User: The target is a Crinkler effector protein N-terminal domain-containing protein from Glomeromycetes.

Target sequence: MSVVISGTPIALFCLVRESKAPFKITLGRDNDVSDFKKIIKNEKPNDFAKIDIDNIKLWKLNEPVSSENIEELREITLQDNENVTLLIETNDIVDYWTEDQTPLKKSIHVIVELPGK

Starting nanobody, numbered sequentially along the chain: QVQLVESGGGLVQAGGSLRLSCAASGSIFSISMMGWYRQAPGKQRELVAAITPGGYIFYADSVKGRFTISRDNAKNTVYLQMNSLKPGDTAVYYCNLDDYSGFSDEQYWGQGTQVTVSS

Advisor: All structures and binding changes here come from computer predictions, not from lab measurements.

User: Is the interaction with the target likely to be reinforced by Y100F in the nanobody?

Advisor: No, it is likely undermined, and severely. In the starting design, our first template, Tyr100 of CDR3 lies against the target's Lys24 and hydrogen-bonds to its Thr26, both on a strand. With phenylalanine, the complex can no longer be modelled with confidence. The swap removes only the hydroxyl, which suggests that this group anchors the ring to the strand.

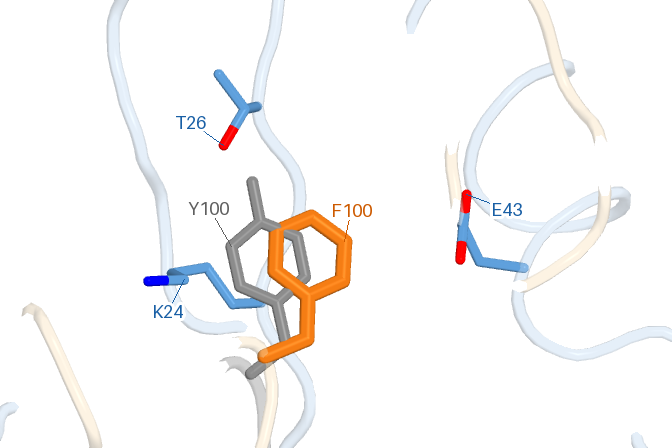
Y100F, with the old side chain in gray, the new one in orange and the target's Lys24, Thr26 and Glu43 in blue. Each close-up shows one of several predicted models, with close polar atoms joined by dashes; only those that persist from model to model count as bonds in the text.

User: If P53E were the only difference from the template, would binding remain the same?

Advisor: No, it is predicted to decrease sharply. The binder's Pro53, in CDR2, only grazes the target's Glu43, and the glutamate variant has no reliable binding position. Proline may matter more for shaping the loop than for touching the target, and a second negative charge near Glu43 could add to the cost.

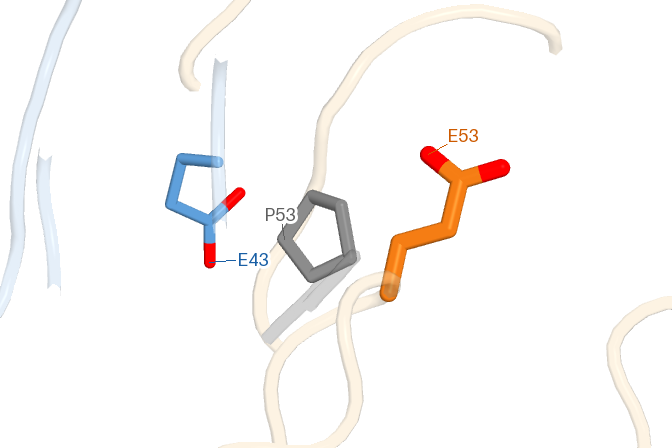
P53E beside the target's Glu43.

User: What happens to binding of the target when the binder carries F103E?

Advisor: Binding probably stays about level, so the template is kept. Phe103 of CDR3 nestles among the target's Phe13, Pro22, Ser67, Ile70, Lys106, Ser107 and Ile108, whereas glutamate makes no lasting contact. Meanwhile the binder's Asp105 gains a salt bridge to the target's Lys24. That may offset the lost packing, or the ring may contribute less than its many neighbours suggest.

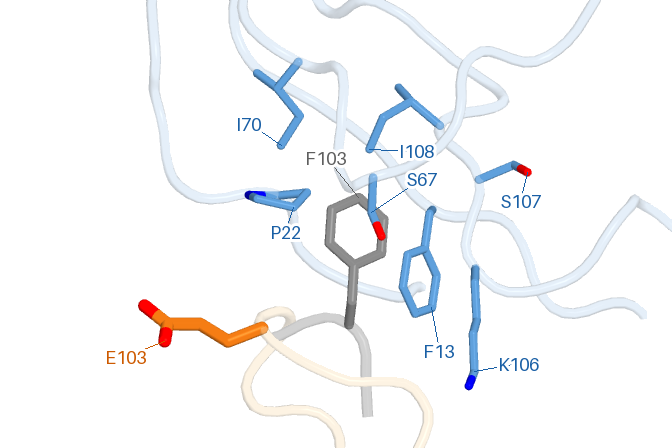
F103E among target residues including Phe13, Pro22, Ile70 and Ile108.

User: Would G54Q be considered an affinity-maturing change?

Advisor: No, it greatly erodes predicted affinity. Gly54 of CDR2 uses its backbone to hydrogen-bond with Asn42 and Glu43 on a target helix. Glutamine leaves the placement of the nanobody uncertain. Such a close backbone approach may leave no room for a side chain.

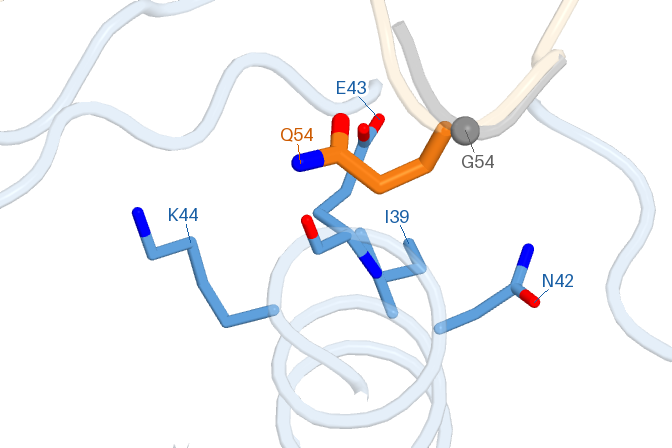
G54Q laid onto the template's pose, near the target's Ile39, Asn42, Glu43 and Lys44.

User: Determine whether binding rises after G54K.

Advisor: No, it is expected to fall steeply. Lysine could in principle pair with the target's Glu43, but no dependable complex emerges to replace the one in which Gly54 bonds to the helix. A complementary charge apparently cannot make up for losing glycine.

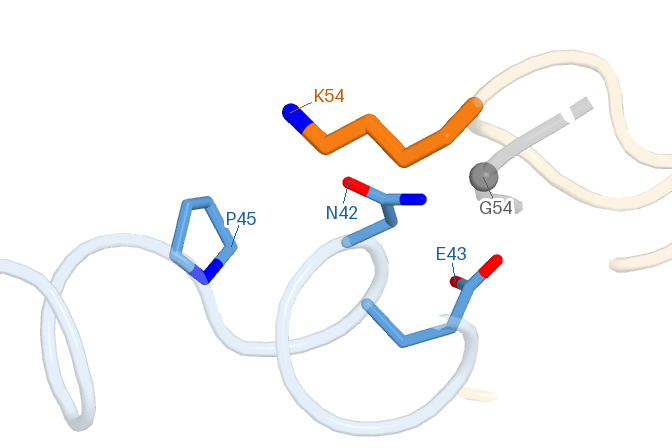
G54K near the target's Asn42, Glu43 and Pro45.

User: Is the interaction likely to be reinforced by G54D?

Advisor: No, it is likely much weakened. Aspartate is shorter than glutamine or lysine, yet the arrangement that holds the binder's Gly54 against the target's Asn42 and Glu43 again becomes unreliable. With neutral, positive and negative replacements all faring badly, size or backbone geometry is a better explanation than charge.

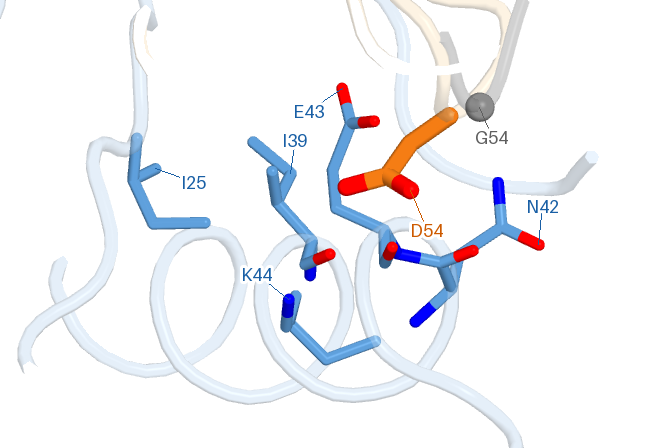
G54D laid onto the template's pose, near target residues including Ile39, Asn42 and Glu43.

User: If P53V were the only difference from the template, would binding remain the same?

Advisor: No, it is predicted to decrease, though less than with glutamate. The binder's Pro53 has only a glancing contact with the target's Glu43 to lose, but valine still gives no trustworthy pose. Since valine is uncharged and similar in size, the shared problem is plausibly the loss of proline's ring, which restrains the CDR2 backbone.

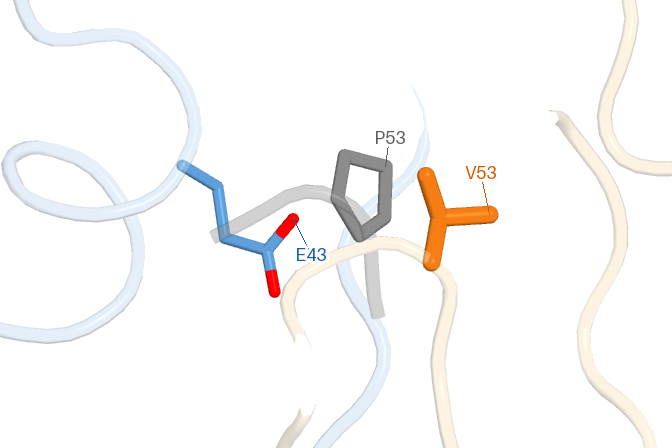
P53V beside the target's Glu43.

User: What happens to binding when the binder carries G54P?

Advisor: Binding probably deteriorates a great deal. Gly54's backbone bonds to the target's Asn42 and Glu43 give way to an unsettled complex. Proline has no backbone NH to donate and cannot adopt many of the angles open to glycine, so it seems a poor fit for this turn.

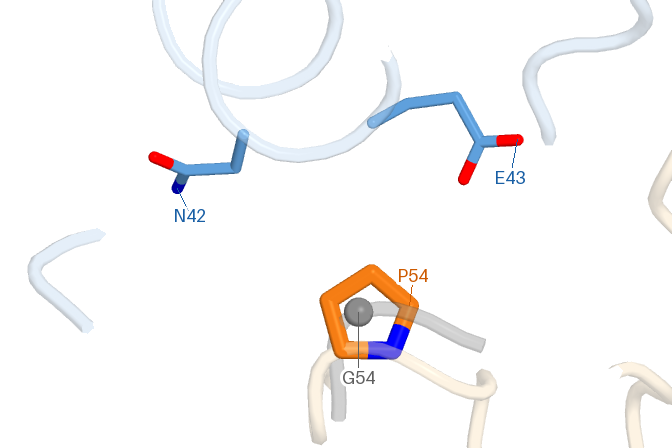
G54P beside the target's Asn42 and Glu43.

User: Would T52D be considered an affinity-maturing change?

Advisor: No, predicted affinity erodes badly. Thr52 of CDR2 hydrogen-bonds to the target's Glu43, and the aspartate variant cannot be docked convincingly. The swap trades a hydroxyl that can donate to a carboxylate for another carboxylate, so attraction probably becomes repulsion.

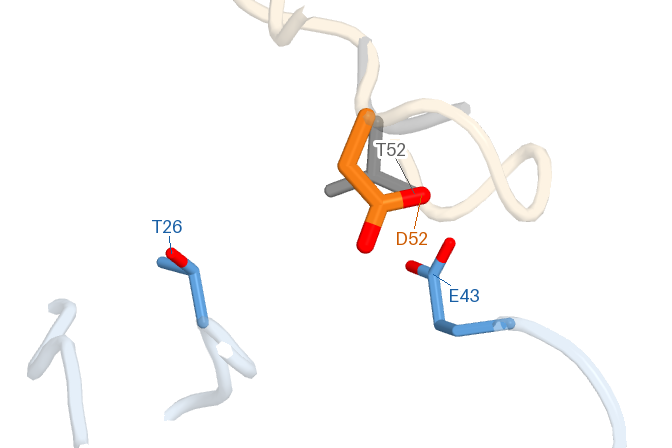
T52D laid onto the template's pose, near the target's Thr26 and Glu43.

User: Determine whether binding rises after G102K.

Advisor: Yes, it is predicted to rise, and the G102K design becomes the template. Gly102 of CDR3 only brushes the target's Phe13 and Pro22, and lysine forms no persistent contact, so the contacts do not explain the gain. An indirect effect on the loop's shape or charge is possible.

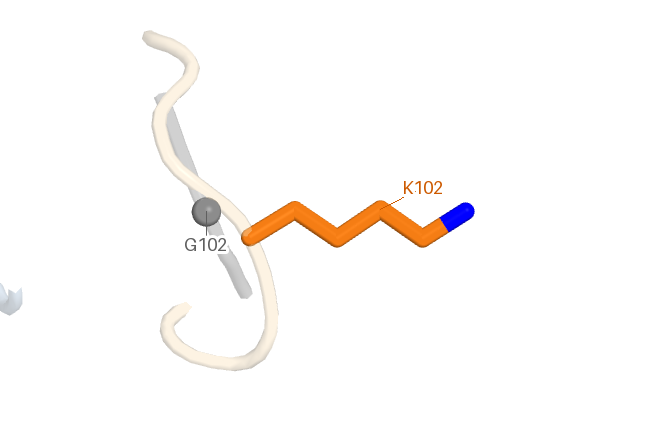
G102K, with no target residue close enough to be drawn.

User: Is the interaction likely to be reinforced by Y100S?

Advisor: No, it is likely far weaker than with the new template. The binder's Tyr100 still rests on the target's Lys24 and bonds to Thr26, while serine yields no well-defined complex. Serine keeps a hydroxyl, but presumably holds it too close to the backbone to reach, and has no ring to lay against the lysine.

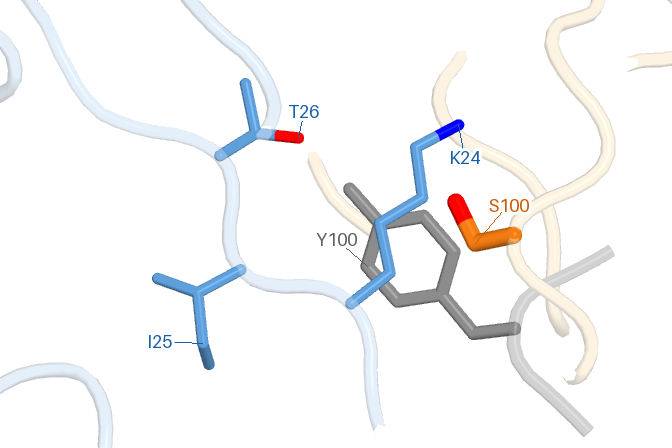
Y100S facing the target's Lys24, Ile25 and Thr26.

User: If Y100L were the only difference from the template, would binding remain the same?

Advisor: No, a large decrease is expected. Leucine offers hydrophobic bulk for the target's Lys24 but nothing to bond with Thr26, and its binding position is unresolved. Together with the phenylalanine and serine rounds, this suggests that binder position 100 needs both the ring and the hydroxyl at its tip.

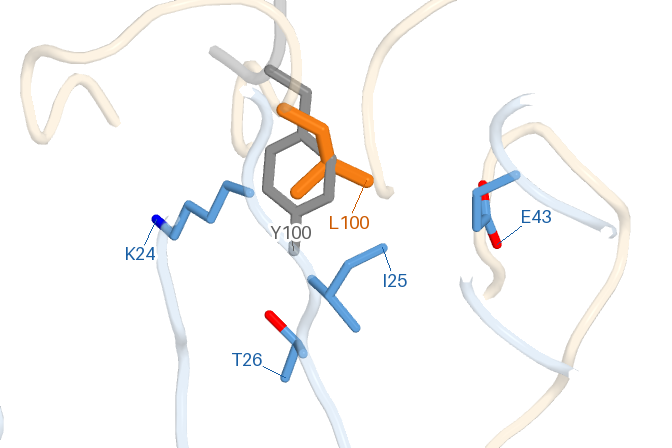
Y100L near the target's Lys24, Ile25, Thr26 and Glu43.

User: What happens to binding when the binder carries D105L?

Advisor: Binding probably deteriorates markedly. In this template, Asp105 of CDR3 sits against the target's Lys105 and hydrogen-bonds to the backbone of its Lys106. With leucine, no credible pose is found. A nonpolar side chain can neither accept a hydrogen bond nor complement this lysine-rich loop, which may account for the loss.

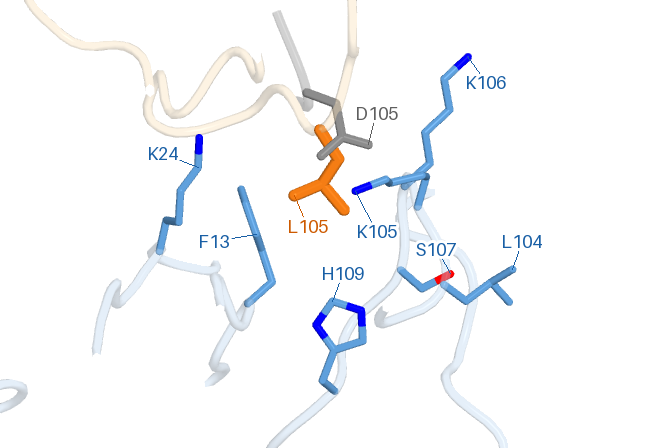
D105L near target residues including Lys24, Lys105 and Lys106.

User: Would D105R be considered an affinity-maturing change?

Advisor: No, it erodes computed affinity severely. Arginine replaces the binder's contacts with the target's Lys105 and Lys106 with an uncertain fit, and it brings a positive charge toward those lysines. As leucine also fares badly, the common cause is probably the loss of a small, acidic hydrogen-bond acceptor.

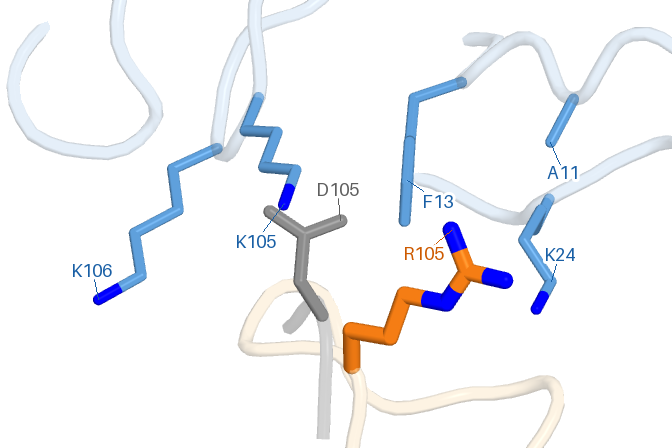
D105R near target residues including Phe13, Lys24, Lys105 and Lys106.

User: Determine whether binding rises after Y56D.

Advisor: Yes, it is predicted to rise substantially, and Y56D joins G102K in the template. Tyr56 of CDR2 lies across the target's Val3, Ile5, Ile39, Asn42 and Glu43, with a hydrogen bond to Asn42. Aspartate keeps all of these except the Glu43 contact, and adds a hydrogen bond to the backbone of Val3.

The surrounding contacts shift too. The binder's Gly55 backbone now bonds to the target's Ser2, its Ile57 pairs backbone to backbone with Val3, and its Pro53 settles against Glu43. In exchange, the binder gives up the bonds from Thr52 to Glu43 and from Gly54 to Asn42, along with Phe58's contact with Thr26. The smaller side chain seems to let CDR2 pair more closely with the target's N-terminal segment.

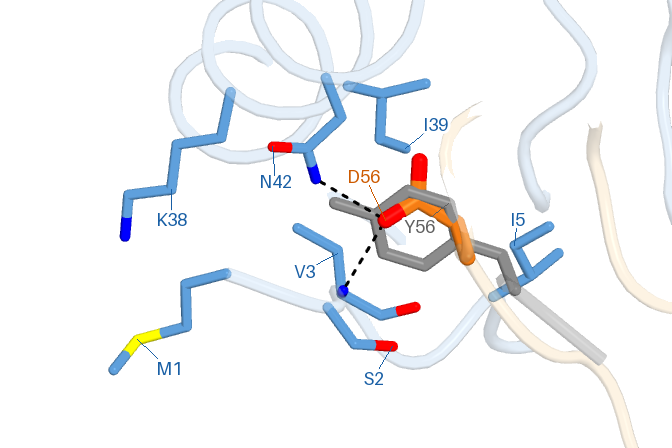
Y56D among target residues including Ser2, Val3, Ile5, Ile39 and Asn42.

User: Is the interaction likely to be reinforced by D56N?

Advisor: No, it is likely undermined, so Asp56 stays. Asparagine keeps the hydrogen bonds to the target's Val3 backbone and Asn42 and adds one to Glu43, but no longer packs against Val3. The binder's Thr52 regains its bond to Glu43, while Pro53 and Tyr100 lose touch with that residue and Gly55 lets go of the target's Ser2.

This partly restores the tyrosine arrangement. Aspartate's charge may therefore help by steering the loop away from Glu43 and toward the N-terminus. New hydrogen bonds need not improve a design if they draw a loop out of a better position.

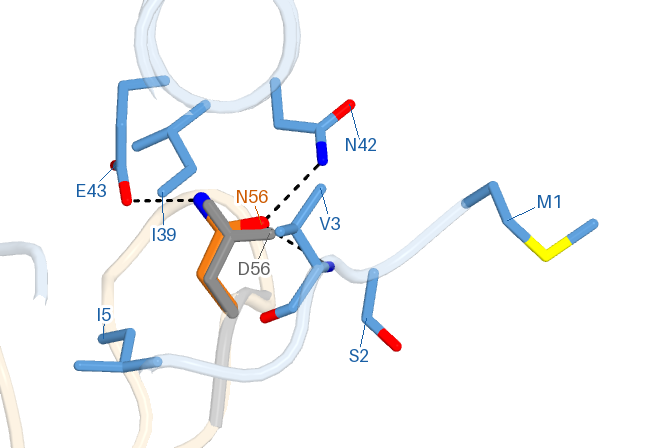
D56N among target residues including Ser2, Val3, Asn42 and Glu43.

User: If F103Y were the only difference from the template, would binding remain the same?

Advisor: No, it is predicted to decrease. The binder's tyrosine keeps contact with the target's Pro22 and Ser67 but loses Phe13, Ile70, Lys106, Ser107 and Ile108. The added hydroxyl may fit poorly in this partly hydrophobic pocket. Lost packing cannot be the whole explanation, though, because F103E loses more and stays level, albeit on an earlier template and with a new salt bridge nearby.

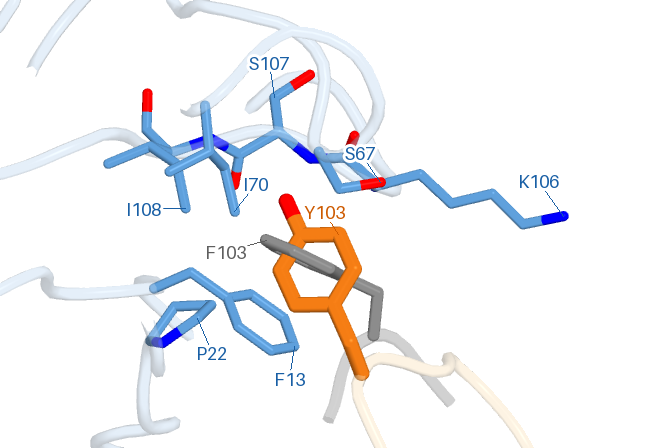
F103Y among target residues including Phe13, Pro22, Ser67 and Ile70.

User: What happens to binding when the binder carries G54L?

Advisor: Binding probably deteriorates sharply. In this template, the binder's Gly54 still bonds through its backbone to the target's Glu43, and leucine leaves no convincing complex. Even after CDR2 rearranges, the turn appears to need glycine's small size or flexibility.

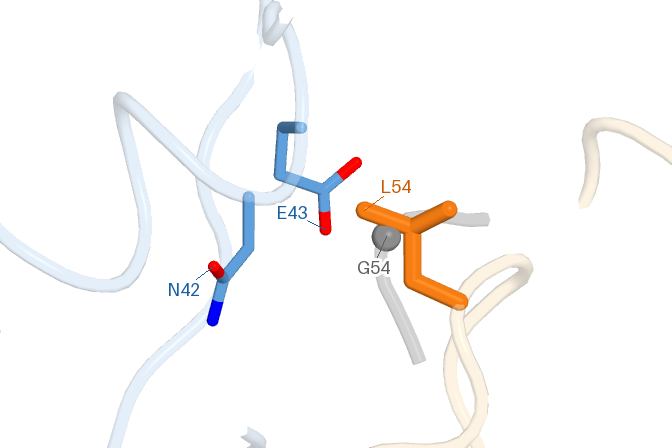
G54L beside the target's Asn42 and Glu43.

User: Which design is best overall, and what does this target want from a binder?

Advisor: The best design carries Y56D and G102K. It is predicted to bind far better than the starting nanobody, and its interface is modelled with confidence.

Final sequence: QVQLVESGGGLVQAGGSLRLSCAASGSIFSISMMGWYRQAPGKQRELVAAITPGGDIFYADSVKGRFTISRDNAKNTVYLQMNSLKPGDTAVYYCNLDDYSKFSDEQYWGQGTQVTVSS

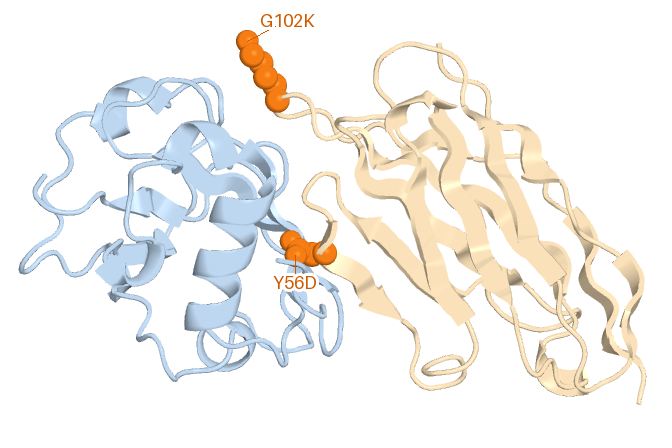
The whole final complex, with the target in pale blue, the binder in pale orange and the side chains that differ from the start as orange spheres.

In CDR2, the predictions favor close backbone contact with the target's N-terminal segment and helix. Aspartate suits binder position 56 better than tyrosine or asparagine, bonding to the target's Val3 and Asn42, while the backbones of Gly55 and Ile57 engage Ser2, Val3 and Ile5. The binder's Pro53 and Gly54 are best kept, probably for the shape of the turn, and acidic side chains at 52 to 54, near the target's Glu43, are best avoided.

In CDR3, they favor tyrosine at 100, with its ring on the target's Lys24 and its hydrogen bond to Thr26, beside the untested salt bridge from the binder's Asp98 to Lys24. Lysine is preferred to glycine at 102, for reasons the contacts do not reveal. Phenylalanine suits the pocket at 103 better than tyrosine, although glutamate is tolerated in the starting design. Aspartate at 105 is favored over a hydrophobic or positive residue, even though it is not among the final design's steady contacts. Above all, the predictions argue against putting a side chain at binder position 54 or stripping the ring or hydroxyl from Tyr100.